The target is a DUF4911 domain-containing protein from Spirochaetales: METYSLRTLNGTNDFITLLRETDEGFVIRIVRDKDGYNEIINEFMSKELFETCVRTGYLTKVEAKPLVATA

The starting antibody Fv, with each chain numbered sequentially: VH: QVQLLESGGKLVKPGGSLRLSCAASGFTFSKYEMIWIRQAPGKGLEWISYITGREGKTIYADSLMGRFTISRDNAKNSLYLQMNSLRTEDTAVYYCARESFGYDDYGQLYLTIDHWGQGTLVTVSS VL: DIVMTQSPLSLPVTPGEPASISCRSSQSLLDDDSNAFVEWYLQKPGQSPQLLIYLISRRASGVPDRFSGSGSGTDFTLKISRVEAEDAGVYYCMQGEEFPYTFGGGTKVEIK

Predicted complex (target, then binder):
């Protein structure tokens, strides 16, 4: 599974993990750091949007460290 | 109403080959990922393989050692499993199944195996 | 591969009594916010499996509210508050977090 950091305006540590590739895109898990707990959201991102976000630097691949609480 | 019907299960000698079919109806077949799952007599469930709807990307359980091939023909609403170099441990009921997704009351995306066929029995014996 | 380990293997139950089935994953899955792809299936005698619970705790359509799921991390539980005769069969947990999808070994619920 691949993990990406999000470029945020507020300086939080937000991450997206690619859980599954489908024909239309990716099932993703978003982890947002919220006041001492993580907000975790399963969502869908199209391949086109994902590729654009990586190309523009909005998403940056994270090396190796799965991170944040899975709790 | 979604319907999945497997066929092709029979007695085969070790080392033989067999092709299973699954006829789908009641939904737009090409839009759904499809799965093969097997169950040895008196045993539990084992996921075997997965194929995406239109692009036909495939994933296999490592235990199959490259002996099985999943395929689909969207024009015929049919899913297939080609089984080669069959072994006695491949004896099982083989289920065709559909994967779909949805969102729960909190907006969380989920994936489920929401429809299963009735199964077809493959027996591998001398 | 993520191994799912169920206990007990067999569970005889008197009608009207509660039942509890445990499933443990070999590696940590997500938290108790019902975000992990952990599911429970029931296979009644002579039938194909059917979905009971998804996202750890969500009941599938048509599933009675006597069924509930919970858990996080490595430990997941299916509870039946009052077992009925129609609940007999083999229960399987499954993880769909990553391929290969893996099932627990099953728990046979028998009505006594």
């Amino acid at each position: 599974m691949e993990t990406y950091s999000l470029r945020t305006l507020n300086g939080t540590n937000d991450f997206i993990t690619l859980l599954r590739e489908t024909d239309e895109g990716f099932v993703i898990r978003i982890v947002r750091d919220k006041d001492g707990y993580n907000e975790i959201i399963n969502e869908f991102m199209s391949k086109e949007l994902f590729e654009t976000c990586v190309r523009t630097g909005y998403l940056t691949k994270v090396e190796a460290k799965p991170l944040v609480a899975t709790a | 109403q979604v319907q999945l019907l497997e066929s092709g299960g029979k007695l085969v000698k070790p080392g033989g080959s067999l092709r299973l079919s699954c006829a789908a109806s009641g939904f737009t077949f090409s839009k759904y990922e499809m799965i093969w799952i097997r169950q040895a007599p008196g045993k539990g469930l084992e996921w075997i393989s997965y194929i995406t709807g239109r692009e036909g990307k495939t994933i296999y359980a490592d235990s199959l050692m490259g002996r099985f091939t999943i395929s689909r023909d969207n024009a015929k609403n049919s899913l297939y499993l080609q089984m080669n170099s069959l072994r006695t441990e491949d004896t099982a009921v083989y289920y065709c199944a559909r994967e779909s997704f949805g969102y729960d009351d909190y907006g969380q995306l989920y994936l489920t195996i929401d429809h299963w066929g009735q199964g077809t029995l493959v027996t591998v014996s001398s | 591969d993520i191994v799912m380990t169920q206990s007990p293997l067999s569970l005889p139950v008197t009608p009207g009594e509660p039942a509890s089935i445990s499933c443990r994953s070999s590696q940590s899955l997500l938290d108790d916010d019902s975000n992990a792809f952990v599911e429970w299936y029931l296979q009644k005698p002579g039938q194909s499996p059917q979905l009971l619970i998804y996202l750890i705790s969500r009941r599938a359509s048509g599933v009675p509210d006597r069924f509930s799921g919970s858990g996080s991390g490595t430990d997941f539980t299916l509870k039946i508050s009052r077992v009925e005769a129609e609940d007999a069969g083999v229960y399987y947990c499954m993880q769909g977090e990553e391929f290969p999808y893996t099932f627990g070994g099953g728990t046979k619920v028998e009505i006594k």

All structures and binding outcomes here come from prediction, and none has been measured.

## Mutant 1: light-chain N35Q/L55S

Light-chain N35Q/L55S scores level with the starting design, which remains the running best. Position 35, in CDR-L1, hydrogen-bonds to target R29 and N42 through its backbone, and glutamine preserves those bonds. In CDR-L2, L55 only grazes target N42, so serine gives up little by falling out of reach. Heavy-chain Q108 and L109 lose some contact with target I41 and N42, while heavy-chain K57 and F101 settle against target E21 and T22.

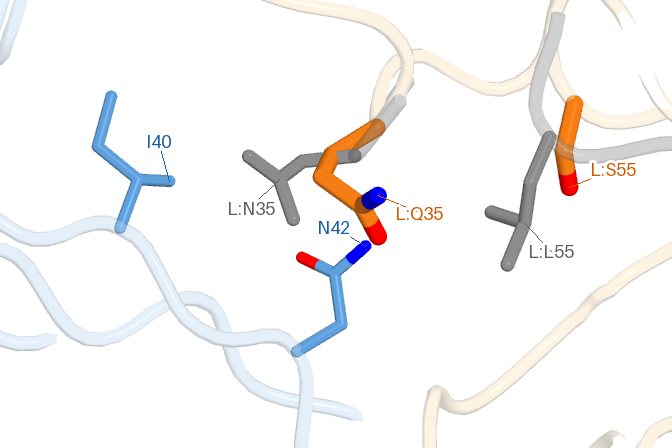
Light-chain N35Q/L55S near target I40 and N42, with old side chains in gray, new ones in orange and target residues in blue. Here and below, any dashes link polar atoms that lie close in one sampled model; the text goes by what most predictions agree on, which may be fewer bonds.

## Mutant 2: heavy-chain Y103Q

Heavy-chain Y103Q is predicted to weaken binding and is dropped. The CDR-H3 tyrosine hydrogen-bonds to target E43, whereas the mutant cannot be placed reliably on the target. Glutamine can also donate a hydrogen bond, so the reach and rigidity of the ring may matter as much as its polar tip.

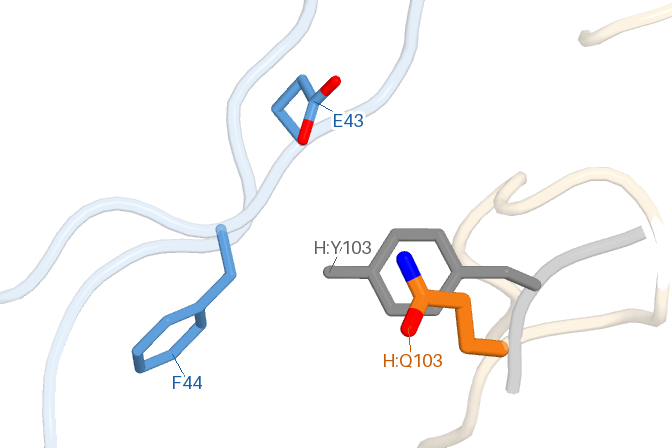
Heavy-chain Y103Q beside target E43 and F44.

## Mutant 3: light-chain Y101M

Predicted affinity holds steady with light-chain Y101M, and the swap is not kept. The CDR-L3 tyrosine lies against target R20, which methionine only skims. Heavy-chain T52 also loses its hydrogen bond to target D23, while heavy-chain E33 gains contact with target T22. Aromatic rings are good partners for arginine, but this one seems dispensable, perhaps because light-chain F99 also covers target R20.

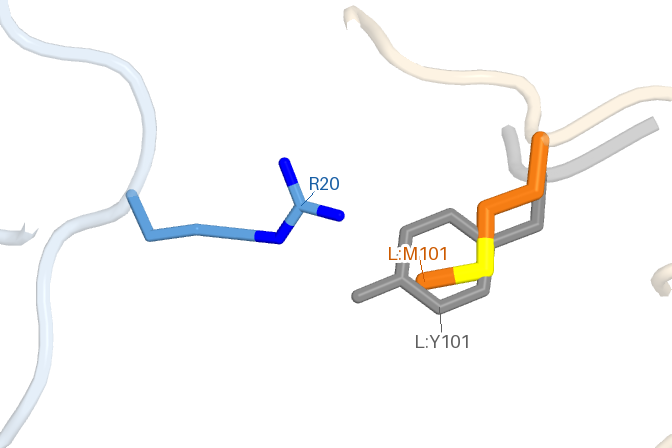
Light-chain Y101M beside target R20.

## Mutant 4: light-chain L29I/A36V

With light-chain L29I/A36V, the modelled interface is neither better nor worse, so the running best stands. Both swaps are conservative changes in CDR-L1. Position 29 makes no lasting contact with either side chain, and position 36 just brushes target R29 before and after. A few contacts slip elsewhere, including that of light-chain F37 with target V27, at no evident cost.

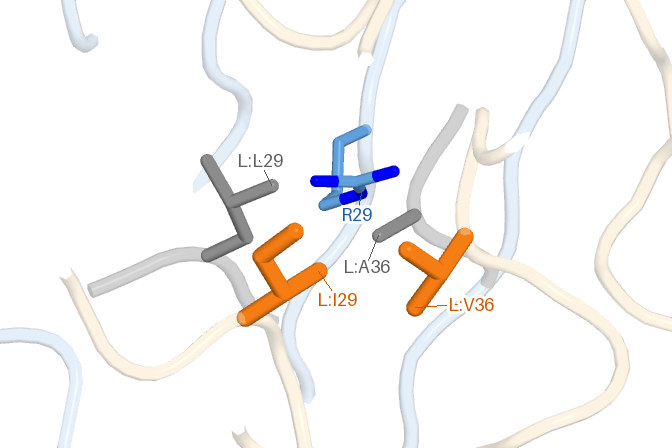
Light-chain L29I/A36V near target R29.

## Mutant 5: light-chain D31F/F37H

Light-chain D31F/F37H scores below the running best and is discarded. Within CDR-L1, D31 rests against T70 and A71 at the target's C-terminus, and F37 covers target L19, V27 and N42. The mutant yields no dependable binding geometry. A more polar histidine plausibly suits the largely hydrophobic patch under F37 poorly, but the bulky phenylalanine at 31 could also be responsible.

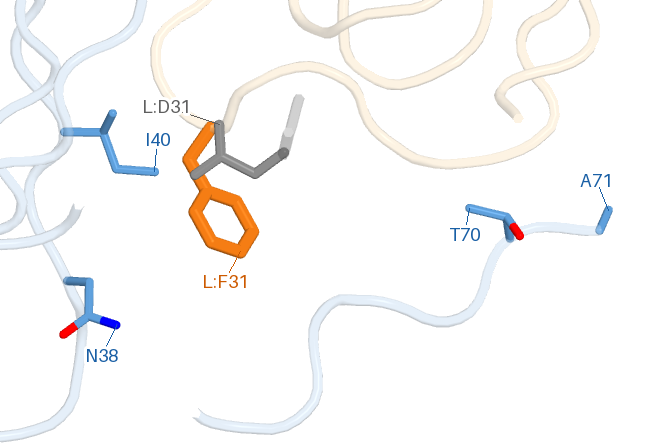
Light-chain D31F with target N38, I40, T70 and A71.

## Mutant 6: heavy-chain K57D

Predicted affinity decreases with heavy-chain K57D, so lysine stays. This CDR-H2 residue forms a salt bridge with target E21, although it also sits near the positive target K47. With aspartate, the prediction does not settle on an arrangement of the complex. The likely reason is that the swap removes the bridge and brings a negative charge to an acidic stretch of the target, outweighing any relief near target K47.

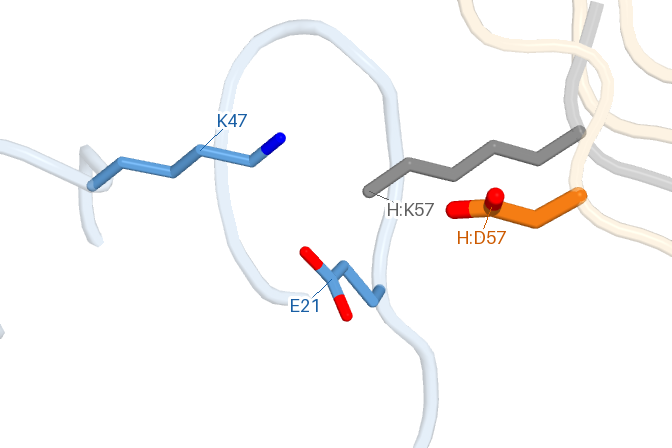
Heavy-chain K57D near target E21 and K47.

## Mutant 7: light-chain D31T

Light-chain D31T ties with the running best by the score and is not carried forward. Threonine gives up the aspartate's contacts with target T70 and A71 and only brushes target I40. The hold on the target's tail therefore appears to be worth little. This shifts some suspicion in mutant 5 toward F37H, although tolerating threonine at 31 does not imply tolerating phenylalanine.

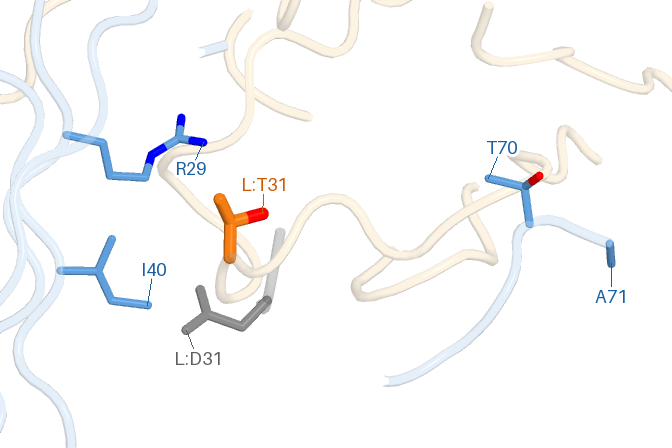
Light-chain D31T with target R29, I40, T70 and A71.

## Mutant 8: heavy-chain F101R

Heavy-chain F101R is predicted to strengthen binding and becomes the running best. The CDR-H3 phenylalanine has no consistent partner, but arginine forms a salt bridge with target E24 and lies against target F44. Nearby, heavy-chain Y103 now presses against target E43. Arginine probably suits this spot because it offers both a positive charge for the acidic loop and a long side chain that can rest on a hydrophobic neighbour.

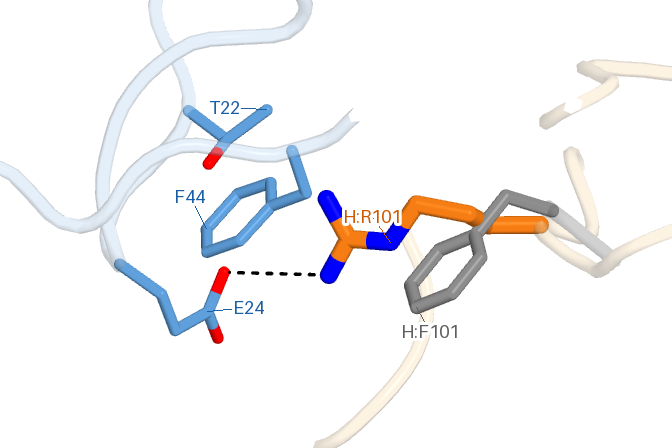
Heavy-chain F101R among target T22, E24 and F44.

## Mutant 9: heavy-chain L109I

The modelled interface deteriorates with heavy-chain L109I, and the swap is rejected. This CDR-H3 leucine touches target V27, N42, E43 and F44, and its backbone hydrogen-bonds to target N42. Isoleucine keeps the packing and the backbone-to-backbone bond but loses the other hydrogen bond to that residue. The salt bridge from heavy-chain E99 to target R20 also disappears, as does the packing of heavy-chain Y103 against target E43. Branching next to the backbone may shift the loop enough to disturb these contacts.

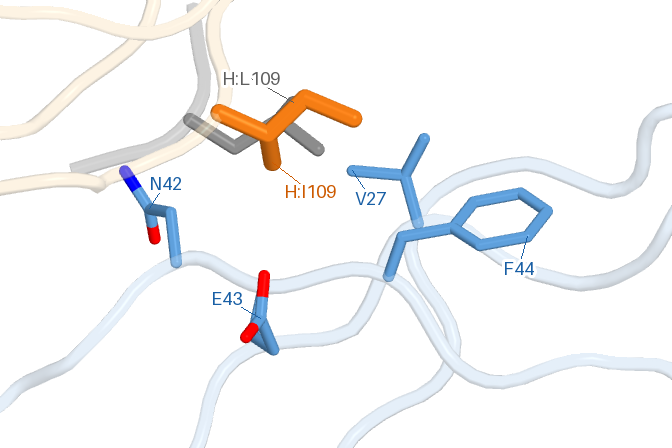
Heavy-chain L109I against target V27, N42, E43 and F44.

## Mutant 10: heavy-chain R54K, light-chain L55R

Heavy-chain R54K with light-chain L55R is inferior by the score, and neither is kept. The CDR-H2 lysine retains the backbone hydrogen bond to target D23, and the light-chain arginine, like leucine, hardly reaches target N42. The losses lie elsewhere: heavy-chain L109 gives up a hydrogen bond to target N42, and light-chain N35 one to the backbone of target I40. The contacts do not reveal which swap is responsible.

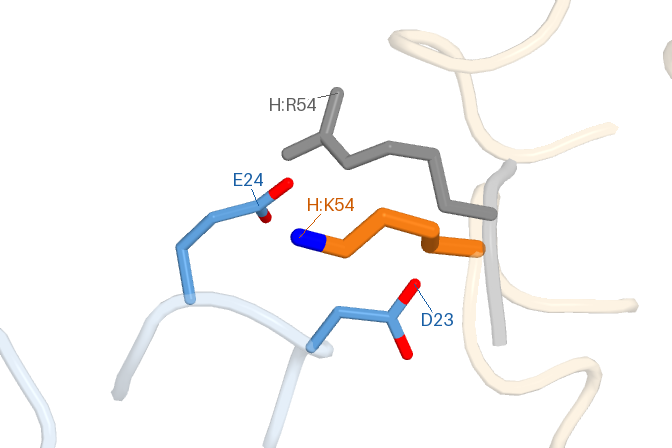
Heavy-chain R54K near target D23 and E24.

## Mutant 11: heavy-chain T52S, light-chain A36V

Combining heavy-chain T52S with light-chain A36V leaves predicted affinity essentially unchanged, and the running best stays. Serine keeps the hydroxyl that hydrogen-bonds from CDR-H2 to target D23, suggesting that threonine's methyl group adds little. Light-chain V36 again makes only glancing contact with target R29.

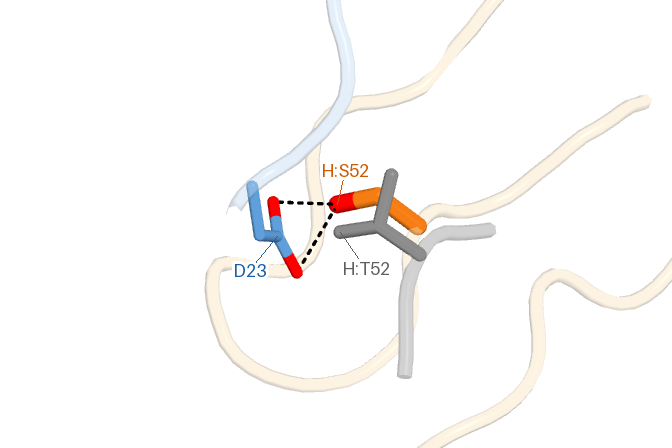
Heavy-chain T52S beside target D23.

## Mutant 12: heavy-chain Y103K, light-chain A36D

Heavy-chain Y103K with light-chain A36D is predicted to weaken binding, and the pair is set aside. Lysine makes a salt bridge with target E43 in place of the tyrosine's hydrogen bond and packing, and heavy-chain L109 loses touch with target F44. The light-chain aspartate stays at the fringe of target R29 without forming a bridge. Either swap could be costly, but together with Y103Q the result suggests that a flexible polar side chain is a poor substitute for this ring.

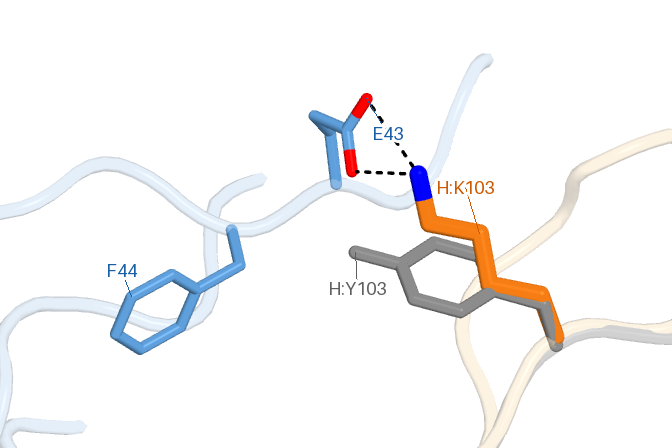
Heavy-chain Y103K beside target E43 and F44.

## Mutant 13: heavy-chain L111V

Heavy-chain L111V scores below the running best, so leucine is retained. Both side chains reach from CDR-H3 to target V27, but with valine, heavy-chain L109 no longer meets target F44. New contacts from heavy-chain E33 to target T22 and from heavy-chain Y50 to the backbone of target E21 do not compensate. The shorter side chain may let the hydrophobic cluster shift out of its best fit.

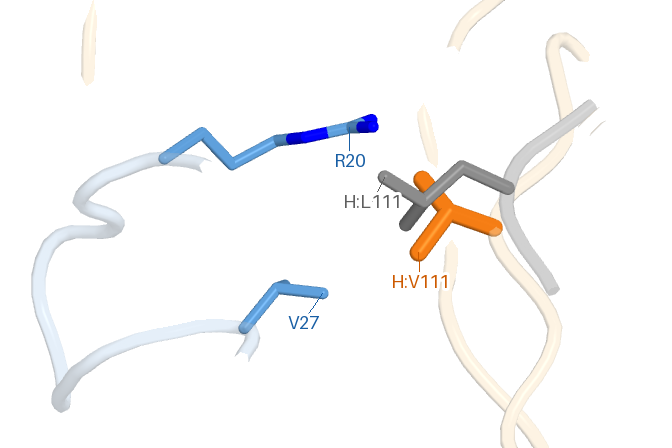
Heavy-chain L111V near target R20 and V27.

## Mutant 14: heavy-chain L109G, light-chain D31L

Predicted affinity decreases when heavy-chain L109G is paired with light-chain D31L, and both are dropped. Glycine preserves the backbone hydrogen bonds to target N42 but loses all the packing against target V27, N42, E43 and F44. Heavy-chain Y103 picks up contact with target F44. Light-chain D31 has no stable partner in the running best, and leucine there reaches target A69. The emptied space at 109 is the likelier cause, though the swaps are not separated.

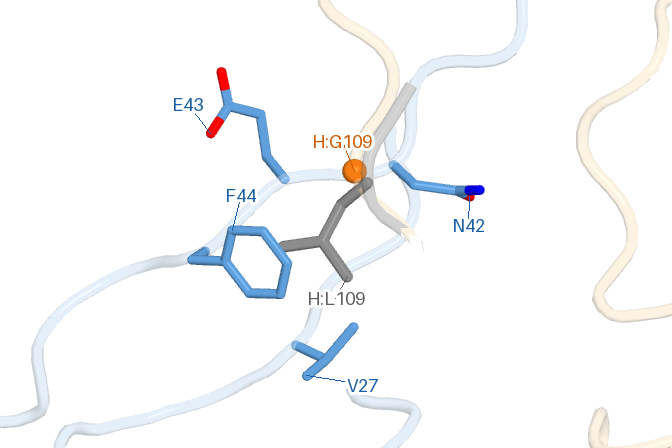
Heavy-chain L109G with target V27, N42, E43 and F44.

## Mutant 15: heavy-chain G56E/Q108N

The modelled interface improves with heavy-chain G56E/Q108N, and this mutant takes over as the running best. In CDR-H2, glycine makes no regular contact, whereas glutamate forms a salt bridge with target K47 and lies against target D23 despite their like charges. Neighbouring heavy-chain E55 loses its own contacts with target D23.

In CDR-H3, Q108 hydrogen-bonds to the backbone of target I40 and N42. The shorter asparagine lets go of the former and concentrates on the latter, adding packing and a further hydrogen bond. Light-chain D32 also meets target I40. The gain could come from either swap or from both.

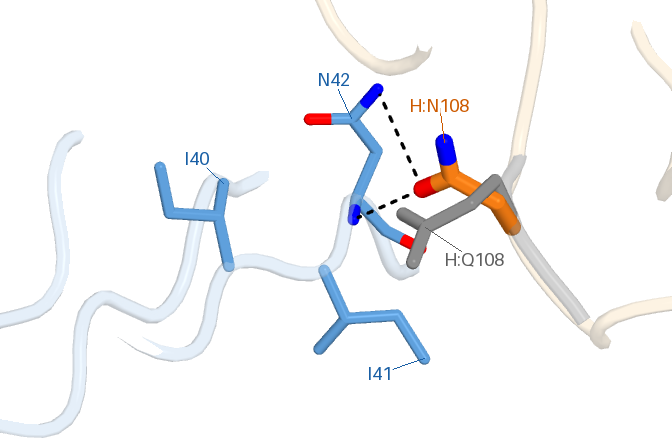
Heavy-chain Q108N alongside target I40, I41 and N42.

## Mutant 16: heavy-chain L109G, light-chain E97D

Heavy-chain L109G with light-chain E97D scores far below the running best and is discarded. No trustworthy model of the complex emerges. Glycine again removes a side chain that spans target V27, N42, E43 and F44. In CDR-L3, E97 forms a salt bridge with target R29 and a backbone hydrogen bond to target R20, and the shorter aspartate may struggle to maintain that bridge. Weakening both sites at once could explain the size of the drop.

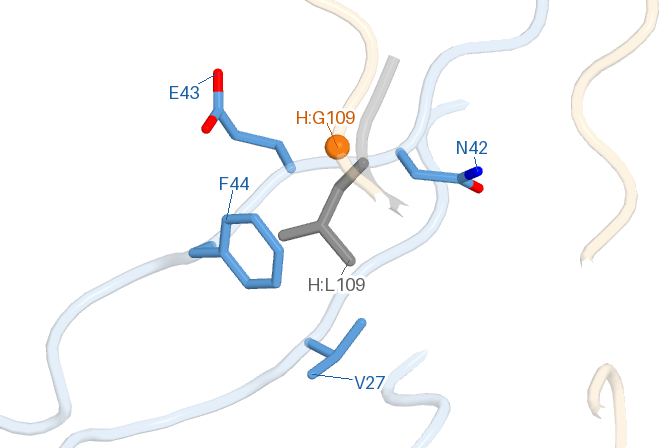
Heavy-chain L109G near target V27, N42, E43 and F44.

## Mutant 17: heavy-chain E56H/L109Y

Heavy-chain E56H/L109Y is superior by the score and becomes the running best. Histidine at 56 makes no persistent contact, giving up both the salt bridge to target K47 and the repulsion with target D23. Heavy-chain E55 regains its contacts with target D23, while heavy-chain R54 loses its packing there.

Tyrosine at 109 keeps the leucine's packing partners and its backbone bonds to target N42, though heavy-chain N108 retains only its bond to that residue's backbone. The larger ring may fill the site more fully without the close branching of isoleucine, but the rearranged CDR-H2 could equally account for the gain.

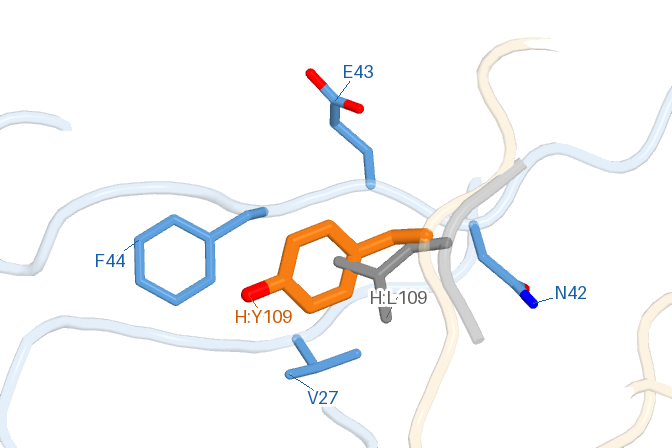
Heavy-chain L109Y against target V27, N42, E43 and F44.

## The final design

Mutant 17 is the best design overall, carrying heavy-chain G56H/F101R/Q108N/L109Y and the original light chain. It scores far above the start, and its predicted interface is moderately confident.

The final sequence: VH: QVQLLESGGKLVKPGGSLRLSCAASGFTFSKYEMIWIRQAPGKGLEWISYITGREHKTIYADSLMGRFTISRDNAKNSLYLQMNSLRTEDTAVYYCARESRGYDDYGNYYLTIDHWGQGTLVTVSS VL: DIVMTQSPLSLPVTPGEPASISCRSSQSLLDDDSNAFVEWYLQKPGQSPQLLIYLISRRASGVPDRFSGSGSGTDFTLKISRVEAEDAGVYYCMQGEEFPYTFGGGTKVEIK

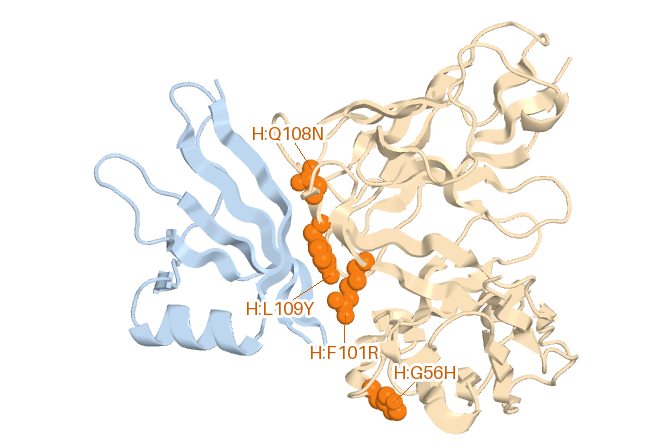
The whole final complex, with the target in pale blue, the binder in pale orange and side chains that differ from the start as orange spheres.

On the strand surface formed by target V27 and N42 to F44, the predictions favor a large side chain at heavy-chain 109, leucine or tyrosine, with its backbone bonded to target N42. Around it they favor tyrosine at heavy-chain 103, leucine at heavy-chain 111 and, less certainly, phenylalanine at light-chain 37. A side-chain amide at heavy-chain 108 bonds to the target's backbone.

At the acidic stretch from target E21 to E24, they favor positive charge: lysine at heavy-chain 57 and arginine at heavy-chain 101, the only swap that improves predicted binding in isolation. Target D23 is held by the CDR-H2 backbone and a hydroxyl at heavy-chain 52. The basic target residues R20, R29 and K47 are met by glutamates at heavy-chain 99, light-chain 97 and heavy-chain 55, respectively.

The predictions disfavor glycine or isoleucine at heavy-chain 109, valine at heavy-chain 111, flexible polar replacements for heavy-chain Y103 and charge reversal at heavy-chain 57. Modest swaps at light-chain 29, 31, 35, 36 and 101 are tolerated but bring no predicted gain.